Researcher: The target is an Asp23/Gls24 family envelope stress response protein from unclassified Actinomycetota, possibly just one domain of it.

Its sequence is: MSDPRPDAAPAGGGGVTISDNVVAKVAFKAISGIEGIHALGGTSSRALAGLRGDKATPGISVDLHEGSVDIDITMSIVFGASVPAIAEACRKAVSQQVEATTGLPVRAVNVLVTDVVFPEDQAGSPS

The starting design is an 89-residue minibinder: SSKVIDAVIEALEKLSKGGINEALEVIQNYLQEALKSPKAAKEFMKFYDKVIEKLEKEAKNIENEEPKNVLRIIIKLLKRFIKRLKKKQ

Predicted complex (target, then binder):
Amino acid sequence: MSDPRPDAAPAGGGGVTISDNVVAKVAFKAISGIEGIHALGGTSSRALAGLRGDKATPGISVDLHEGSVDIDITMSIVFGASVPAIAEACRKAVSQQVEATTGLPVRAVNVLVTDVVFPEDQAGSPS
Amino acid sequence: SSKVIDAVIEALEKLSKGGINEALEVIQNYLQEALKSPKAAKEFMKFYDKVIEKLEKEAKNIENEEPKNVLRIIIKLLKRFIKRLKKKQ
């Protein structure tokens, strides 16, 4: 009697549980090329992958909701960068990459700027 | 009267409507002009103490944490900006 139950559906209905970490890592990668972002979460991004393989994605909060995703992004920006332009670029890039990678529809991408820094604070030359 | 006061008032208006990112954008736009204009920089330095006092008072009066945090960011940005102006001496 190796037959599964006759309830017709696999036990896992809705597919495998998609990890918040997976969505957060995809979102983090999606915004890495956007000009004007200084750091996520108000602190320098640091990967601890060498120690545990787990990775915190600072400033990215994921809420899985009935087969869709809400994503909140907290960041610091470089002085002079356009806040509305960064928010729109983040929304487009994150929605596109998360949906393409995970198959989950992205319902909302919310960007909150928590700090503005001058370029010389980034180890760049002030002159 | 002054452009820095006008920018602060506009930023506070954006905050009252929930425009957190928009409030910060208003301040950034003003500071970019002040960075390029000696007259605007002098005006900023002239009104700096009054602006900081007003923003700190407003931050105390706001109960909602989100606009309160935005005011703290604006205050920090203005303090960084005046230090930047002094570094050029």

How does it sit?

Modeller: Every structure and outcome here is computed, with binding judged from predicted complexes and not measured. The binder's helix 2, from Asn21 to Gln32, lies along the target's Phe79–Pro84 stretch and reaches strand residues Val111, Val113 and Val116. Its helix 4, from Ile73 to Arg84, covers target Thr114 to Glu120, surrounding Phe118 and forming salt bridges to Asp115 and Glu120. Each mutant is compared with the parent, the best design so far.

Researcher: What does Glu25Trp + Lys76Val do? Glu25 touches target Ser82 and Pro84 and hydrogen-bonds to the Val83 backbone, while Lys76 pairs with target Asp115.

Modeller: By the model, it is far less likely to bind, and no reliable pose emerges. Trading two polar anchors for hydrophobic side chains may be the cause.

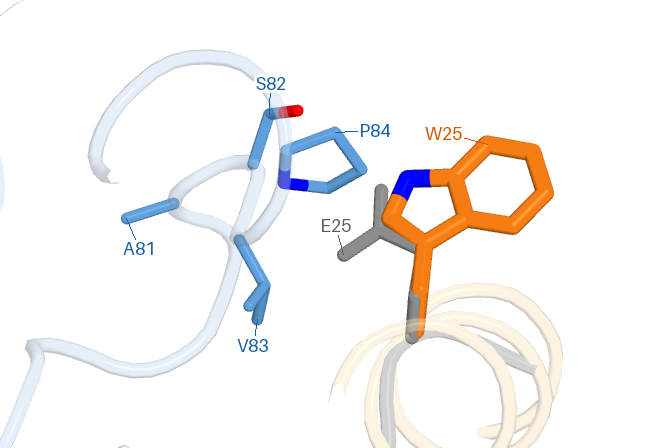
Glu25Trp, overlaid on the parent's pose beside target Ser82, Val83 and Pro84, with the old side chain gray, the new one orange and target residues blue. In every panel, a dashed line is a polar contact in that particular model; the text counts only contacts that most of the models share.

Researcher: And Gln28Ile + Lys42Gln? Gln28 hydrogen-bonds to the target backbone at Gly80 and Ala81; Lys42 has no stable contact.

Modeller: It is inferior by the score. Ile28 only grazes that loop, although binder Leu35 gains target Phe79. Isoleucine's side chain cannot hydrogen-bond, which may matter here.

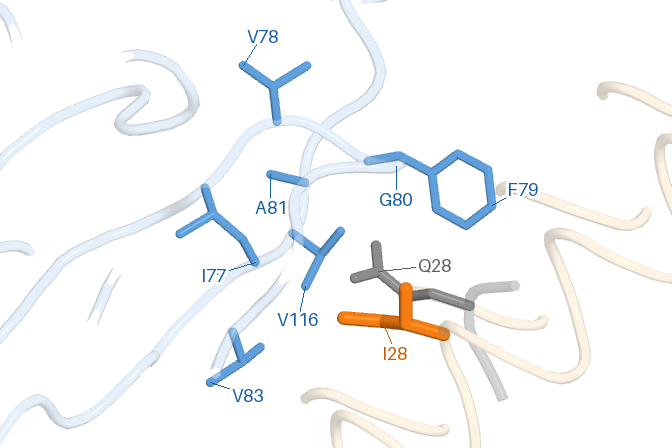
Gln28Ile near target Phe79, Gly80 and Ala81.

Researcher: Gln32Ile + Leu77Val + Lys88Gln? Gln32 rests on target Phe79 and Gly80, Leu77 on target Val116 and Phe118, and Lys88 on nothing consistently.

Modeller: These are predicted to weaken binding. The placement is too uncertain for the contacts to explain why.

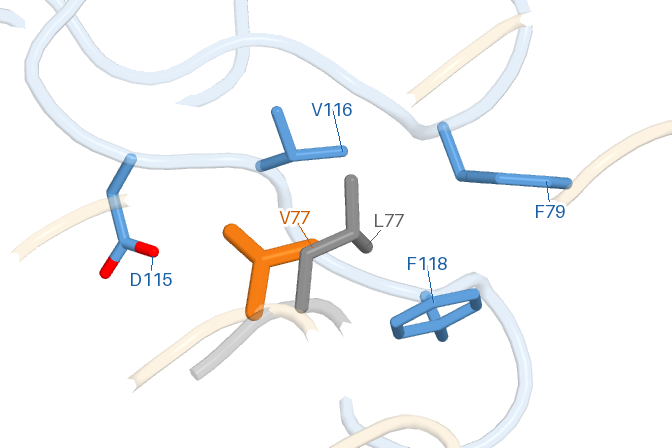
Leu77Val near target Val116 and Phe118.

Researcher: What about Asn69Ile + Leu77Val? Asn69 has no regular partner, and Leu77 has those same two.

Modeller: This mutant is more likely to bind, by the model, and becomes the parent. Val77 keeps both contacts, while Ile69 reaches target Leu48. That extra hydrophobic packing plausibly helps, though neither mutation is isolated.

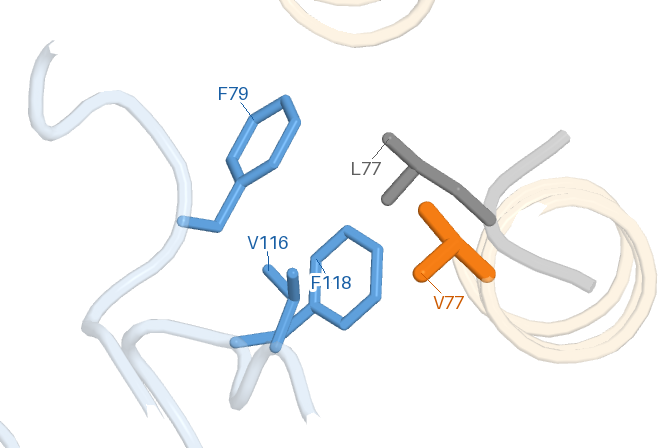
Leu77Val with target Phe79, Val116 and Phe118.

Researcher: Arg80Asn + Phe81Tyr? Both old residues touch target Phe118, and Arg80 also pairs with target Asp115 and hydrogen-bonds to the Val116 backbone.

Modeller: The score rates it far inferior. Asn80 retains only Phe118 and Tyr81 loses steady contact, though binder Glu66 gains target Leu112. Short, neutral asparagine probably cannot replace arginine's reach and charge.

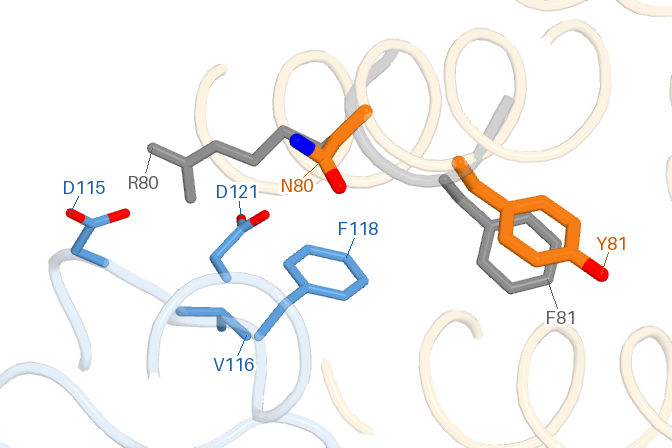
Arg80Asn + Phe81Tyr near target Asp115, Val116 and Phe118.

Researcher: How does Ile20Arg + Asn21Tyr fare? Ile20 brushes target Leu112, and Asn21 lies against target Val83.

Modeller: Predicted binding weakens sharply. Tyr21 touches target Val83, Ala87 and Val111, hydrogen-bonding to the Val111 backbone, but Arg20 makes only glancing contact and binder Ile69 loses target Leu48. The contacts don't readily explain so large a drop.

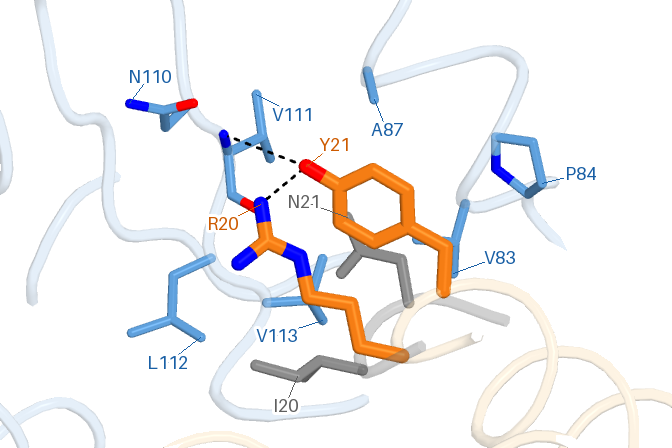
Ile20Arg + Asn21Tyr near target Val83, Ala87, Asn110 and Val111.

Researcher: Consider Gln28Ile + Phe81Leu. Gln28 now touches target Phe79 alongside its backbone bonds, and Phe81 meets target Phe118.

Modeller: By the model, binding is less likely. Ile28 rests on target Gly80 without hydrogen bonds, and Leu81 scarcely reaches Phe118. Either loss could be responsible.

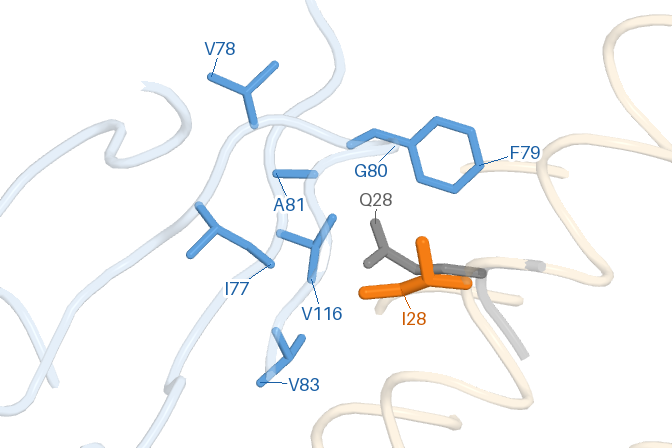
Gln28Ile beside the target loop from Phe79 to Ala81.

Researcher: Leu24Tyr + Phe81Trp? Leu24 nestles among target Val83, Val113 and Val116, with Phe81 against target Phe118.

Modeller: That is far inferior by the score, with no dependable pose. Both replacements are bulkier and may crowd sites that fit the originals.

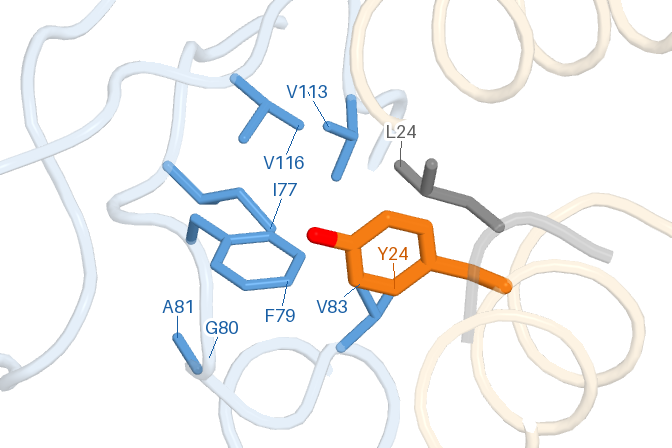
Leu24Tyr among target Val83, Val113 and Val116.

Researcher: What of Gln28Glu + Glu65Asn? Gln28 holds the target's Phe79–Ala81 loop, and Glu65 touches target Ala47.

Modeller: The pair is predicted to weaken binding greatly, leaving the pose unresolved. Glutamate lacks glutamine's hydrogen-bond donor, and its charge may sit badly beside backbone carbonyls.

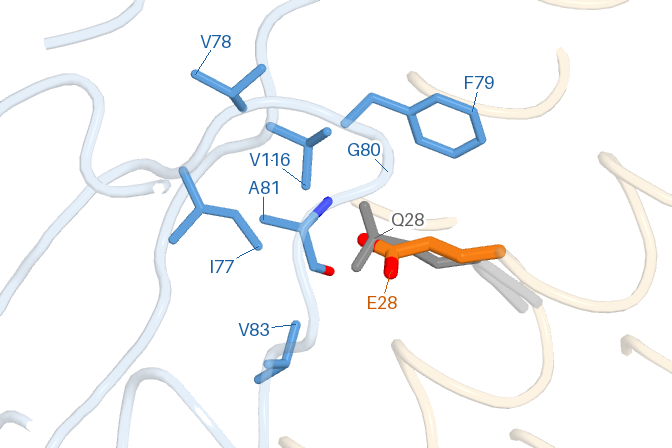
Gln28Glu near target Phe79, Gly80 and Ala81.

Researcher: Ile20Met + Ile73Trp? Ile20 skims target Leu112, and Ile73 sits on target Thr114.

Modeller: The model finds it much less likely to bind and cannot place it convincingly. Tryptophan may be too large against that strand.

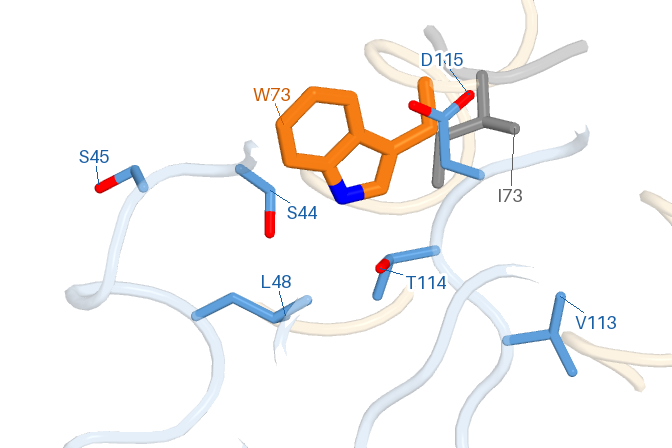
Ile73Trp near target Leu48, Thr114 and Asp115.

Researcher: And Gln32Ala + Phe81Leu, where the old residues touch target Phe79 and Phe118, respectively?

Modeller: By the score, it is markedly inferior. Ala32 keeps Phe79 and binder Gln28 gains target Val116, but Leu81 has no lasting contact. Binder Arg80 also abandons target Asp115 and Val116 for Asp121. Removing the aromatic ring may loosen this end of helix 4.

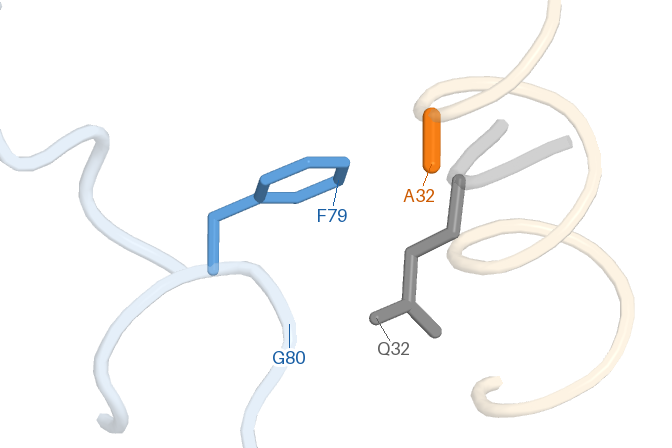
Gln32Ala beside target Phe79 and Gly80.

Researcher: Arg80Met + Phe81His? These positions share target Phe118, and Arg80 also holds target Asp115 and the Val116 backbone.

Modeller: Expected binding is much weaker, and no pose is trustworthy. Methionine cannot form the salt bridge, and polar histidine probably suits Phe118 less well.

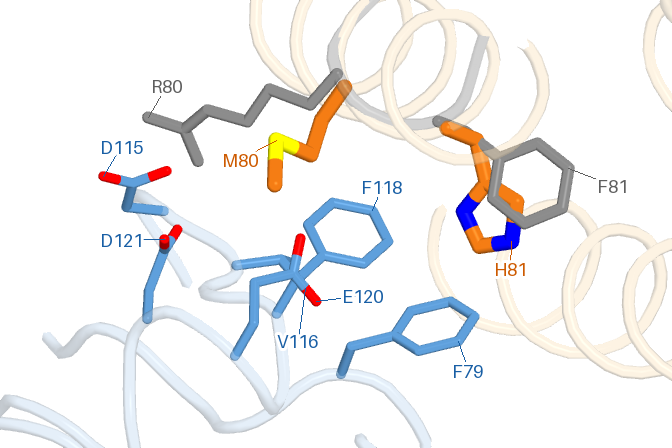
Arg80Met + Phe81His, overlaid on the parent's pose near target Asp115, Val116 and Phe118.

Researcher: Take Leu24Val + Glu25Met + Gln32Asn. Leu24 fills the target's valine patch, Glu25 hydrogen-bonds to target Ser82 and the Val83 backbone, and Gln32 touches target Phe79.

Modeller: Binding becomes far less likely, by the model, with no settled pose. Valine may underfill the patch, and methionine gives up the polar bonds.

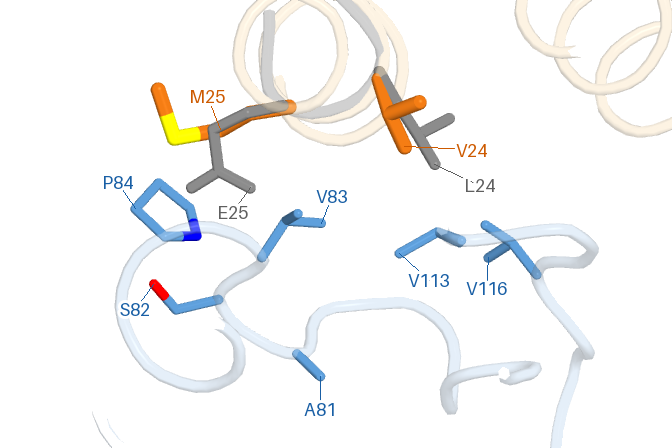
Leu24Val + Glu25Met near target Ser82, Val83, Val113 and Val116.

Researcher: Leu31Arg + Arg84Gln? Leu31 leans on target Phe79; Arg84 touches target Phe118 and pairs with Glu120.

Modeller: They are predicted to weaken binding substantially. Arg31 hardly meets Phe79, and Gln84 has just a hydrogen bond to Glu120. The binder shifts, gaining contacts elsewhere but pulling its Leu24 off target Val83 and Val113. A charge may be unwelcome at position 31.

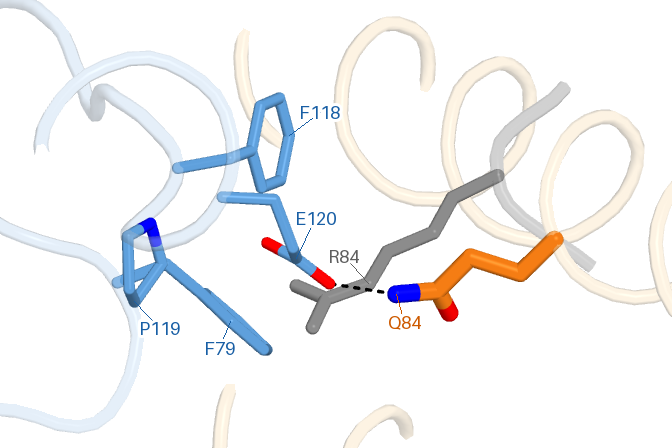
Arg84Gln near target Phe118 and Glu120.

Researcher: What happens with Arg80Thr + Arg84Val? The arginines flank target Phe118 and pair with Asp115 and Glu120, respectively.

Modeller: The mutant is far inferior by the score. Both replacements still touch Phe118, but the salt bridges vanish and binder Gln28 loses target Phe79. This acidic stretch seems to need some positive charge opposite it.

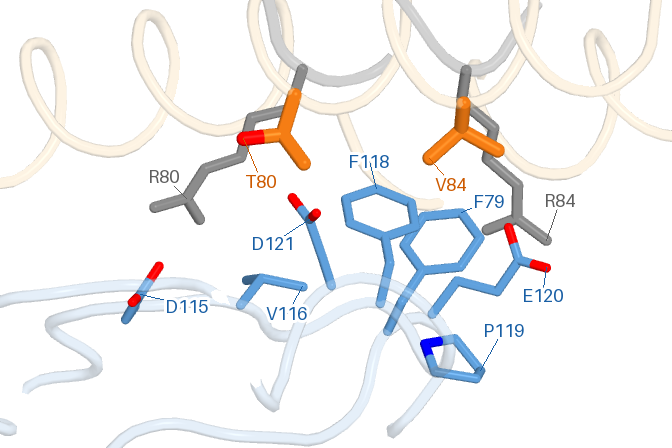
Arg80Thr + Arg84Val near target Asp115, Phe118 and Glu120.

Researcher: Glu25Asn + Ile73Val + Arg84Ile? Glu25 holds target Ser82 to Pro84, Ile73 touches target Thr114, and Arg84 meets target Phe118 and Glu120.

Modeller: Together they are predicted to strengthen binding, making this the parent. Asn25 keeps the Val83 backbone bond and Pro84 contact, Val73 keeps Thr114, and Ile84 lies against Phe118 and Glu120. Binder Arg80 gains a salt bridge to target Asp121, perhaps offsetting the one lost. No single mutation can take the credit.

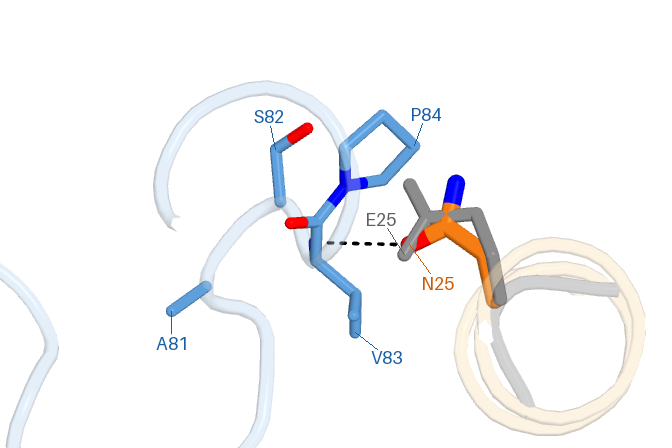
Glu25Asn beside target Ser82, Val83 and Pro84.

Researcher: How about Gln28Ile + Glu66Lys? Gln28 touches target Phe79 and bonds to the Gly80 and Ala81 backbone, while Glu66 has no steady partner here.

Modeller: It is superior by the score and replaces the parent. Ile28 lies against Phe79 and Gly80, and Lys66 forms a salt bridge with target Asp72. Since Gln28Ile also appears in two inferior mutants, the charge reversal or the changed background may make the difference.

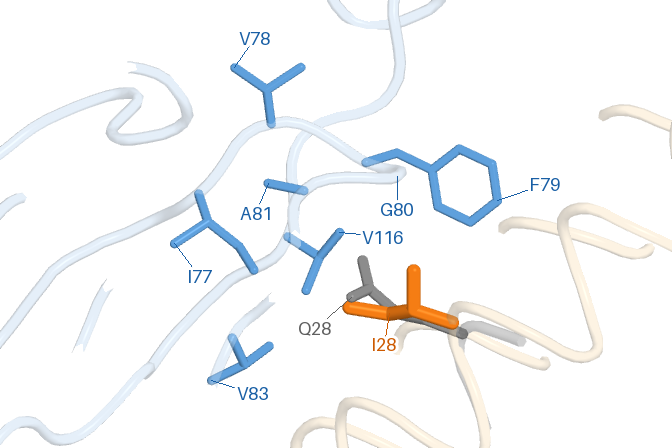
Gln28Ile with target Phe79, Gly80 and Ala81.

Researcher: Leu31Asp + Ile84Asp? Leu31 touches target Phe79, and Ile84 touches target Phe118 and Glu120.

Modeller: The model makes binding far less likely and offers no credible pose. Aspartates probably suit those aromatic rings poorly, and Asp84 may also repel Glu120.

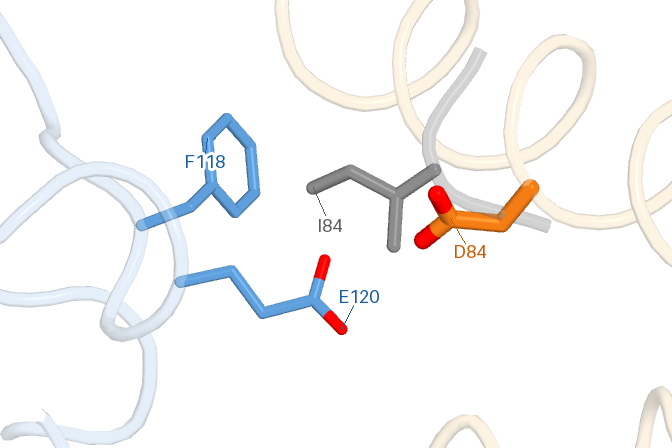
Ile84Asp near target Phe118 and Glu120.

Researcher: Which design comes out best overall?

Modeller: The one carrying Glu25Asn + Gln28Ile + Glu66Lys + Asn69Ile + Ile73Val + Leu77Val + Arg84Ile. It is far superior to the start by the score, with a confidently predicted interface.

Its sequence is: SSKVIDAVIEALEKLSKGGINEALNVIINYLQEALKSPKAAKEFMKFYDKVIEKLEKEAKNIENEKPKIVLRVIIKVLKRFIKILKKKQ

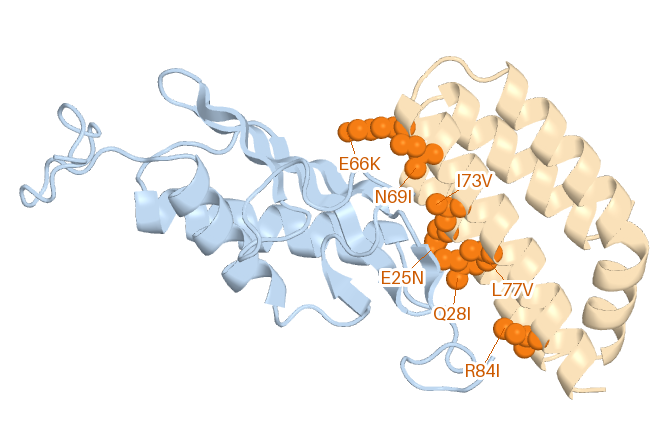
The whole final complex, with the target pale blue, the binder pale orange and side chains that differ from the start as orange spheres.

Researcher: So what does this target want from a binder?

Modeller: The predictions favor hydrophobic cover for its two interface phenylalanines. Binder Ile28, Leu31, Leu35 and the polar Gln32 surround target Phe79, while binder Val77, Arg80, Phe81 and Ile84 surround target Phe118. Medium-sized aliphatic side chains suit the middle: binder Leu24 on target Val83, Val113 and Val116, binder Val73 on target Thr114, and binder Ile69, now on target Leu112.

They also favor polar side chains at binder positions 21 and 25, where asparagines hydrogen-bond to the target backbone at Val111 and Val83. Positive charges belong opposite the target's acids, with binder Lys66, Lys76 and Arg80 meeting Asp72, Asp115 and Asp121, respectively.

The mutations all come in combinations, so the cautions are inferences. On the binder, the predictions argue against replacing Arg80 or Phe81, putting bulky aromatics at 24, 25 or 73, placing a charge at 31, or introducing an acid at 28 or 84.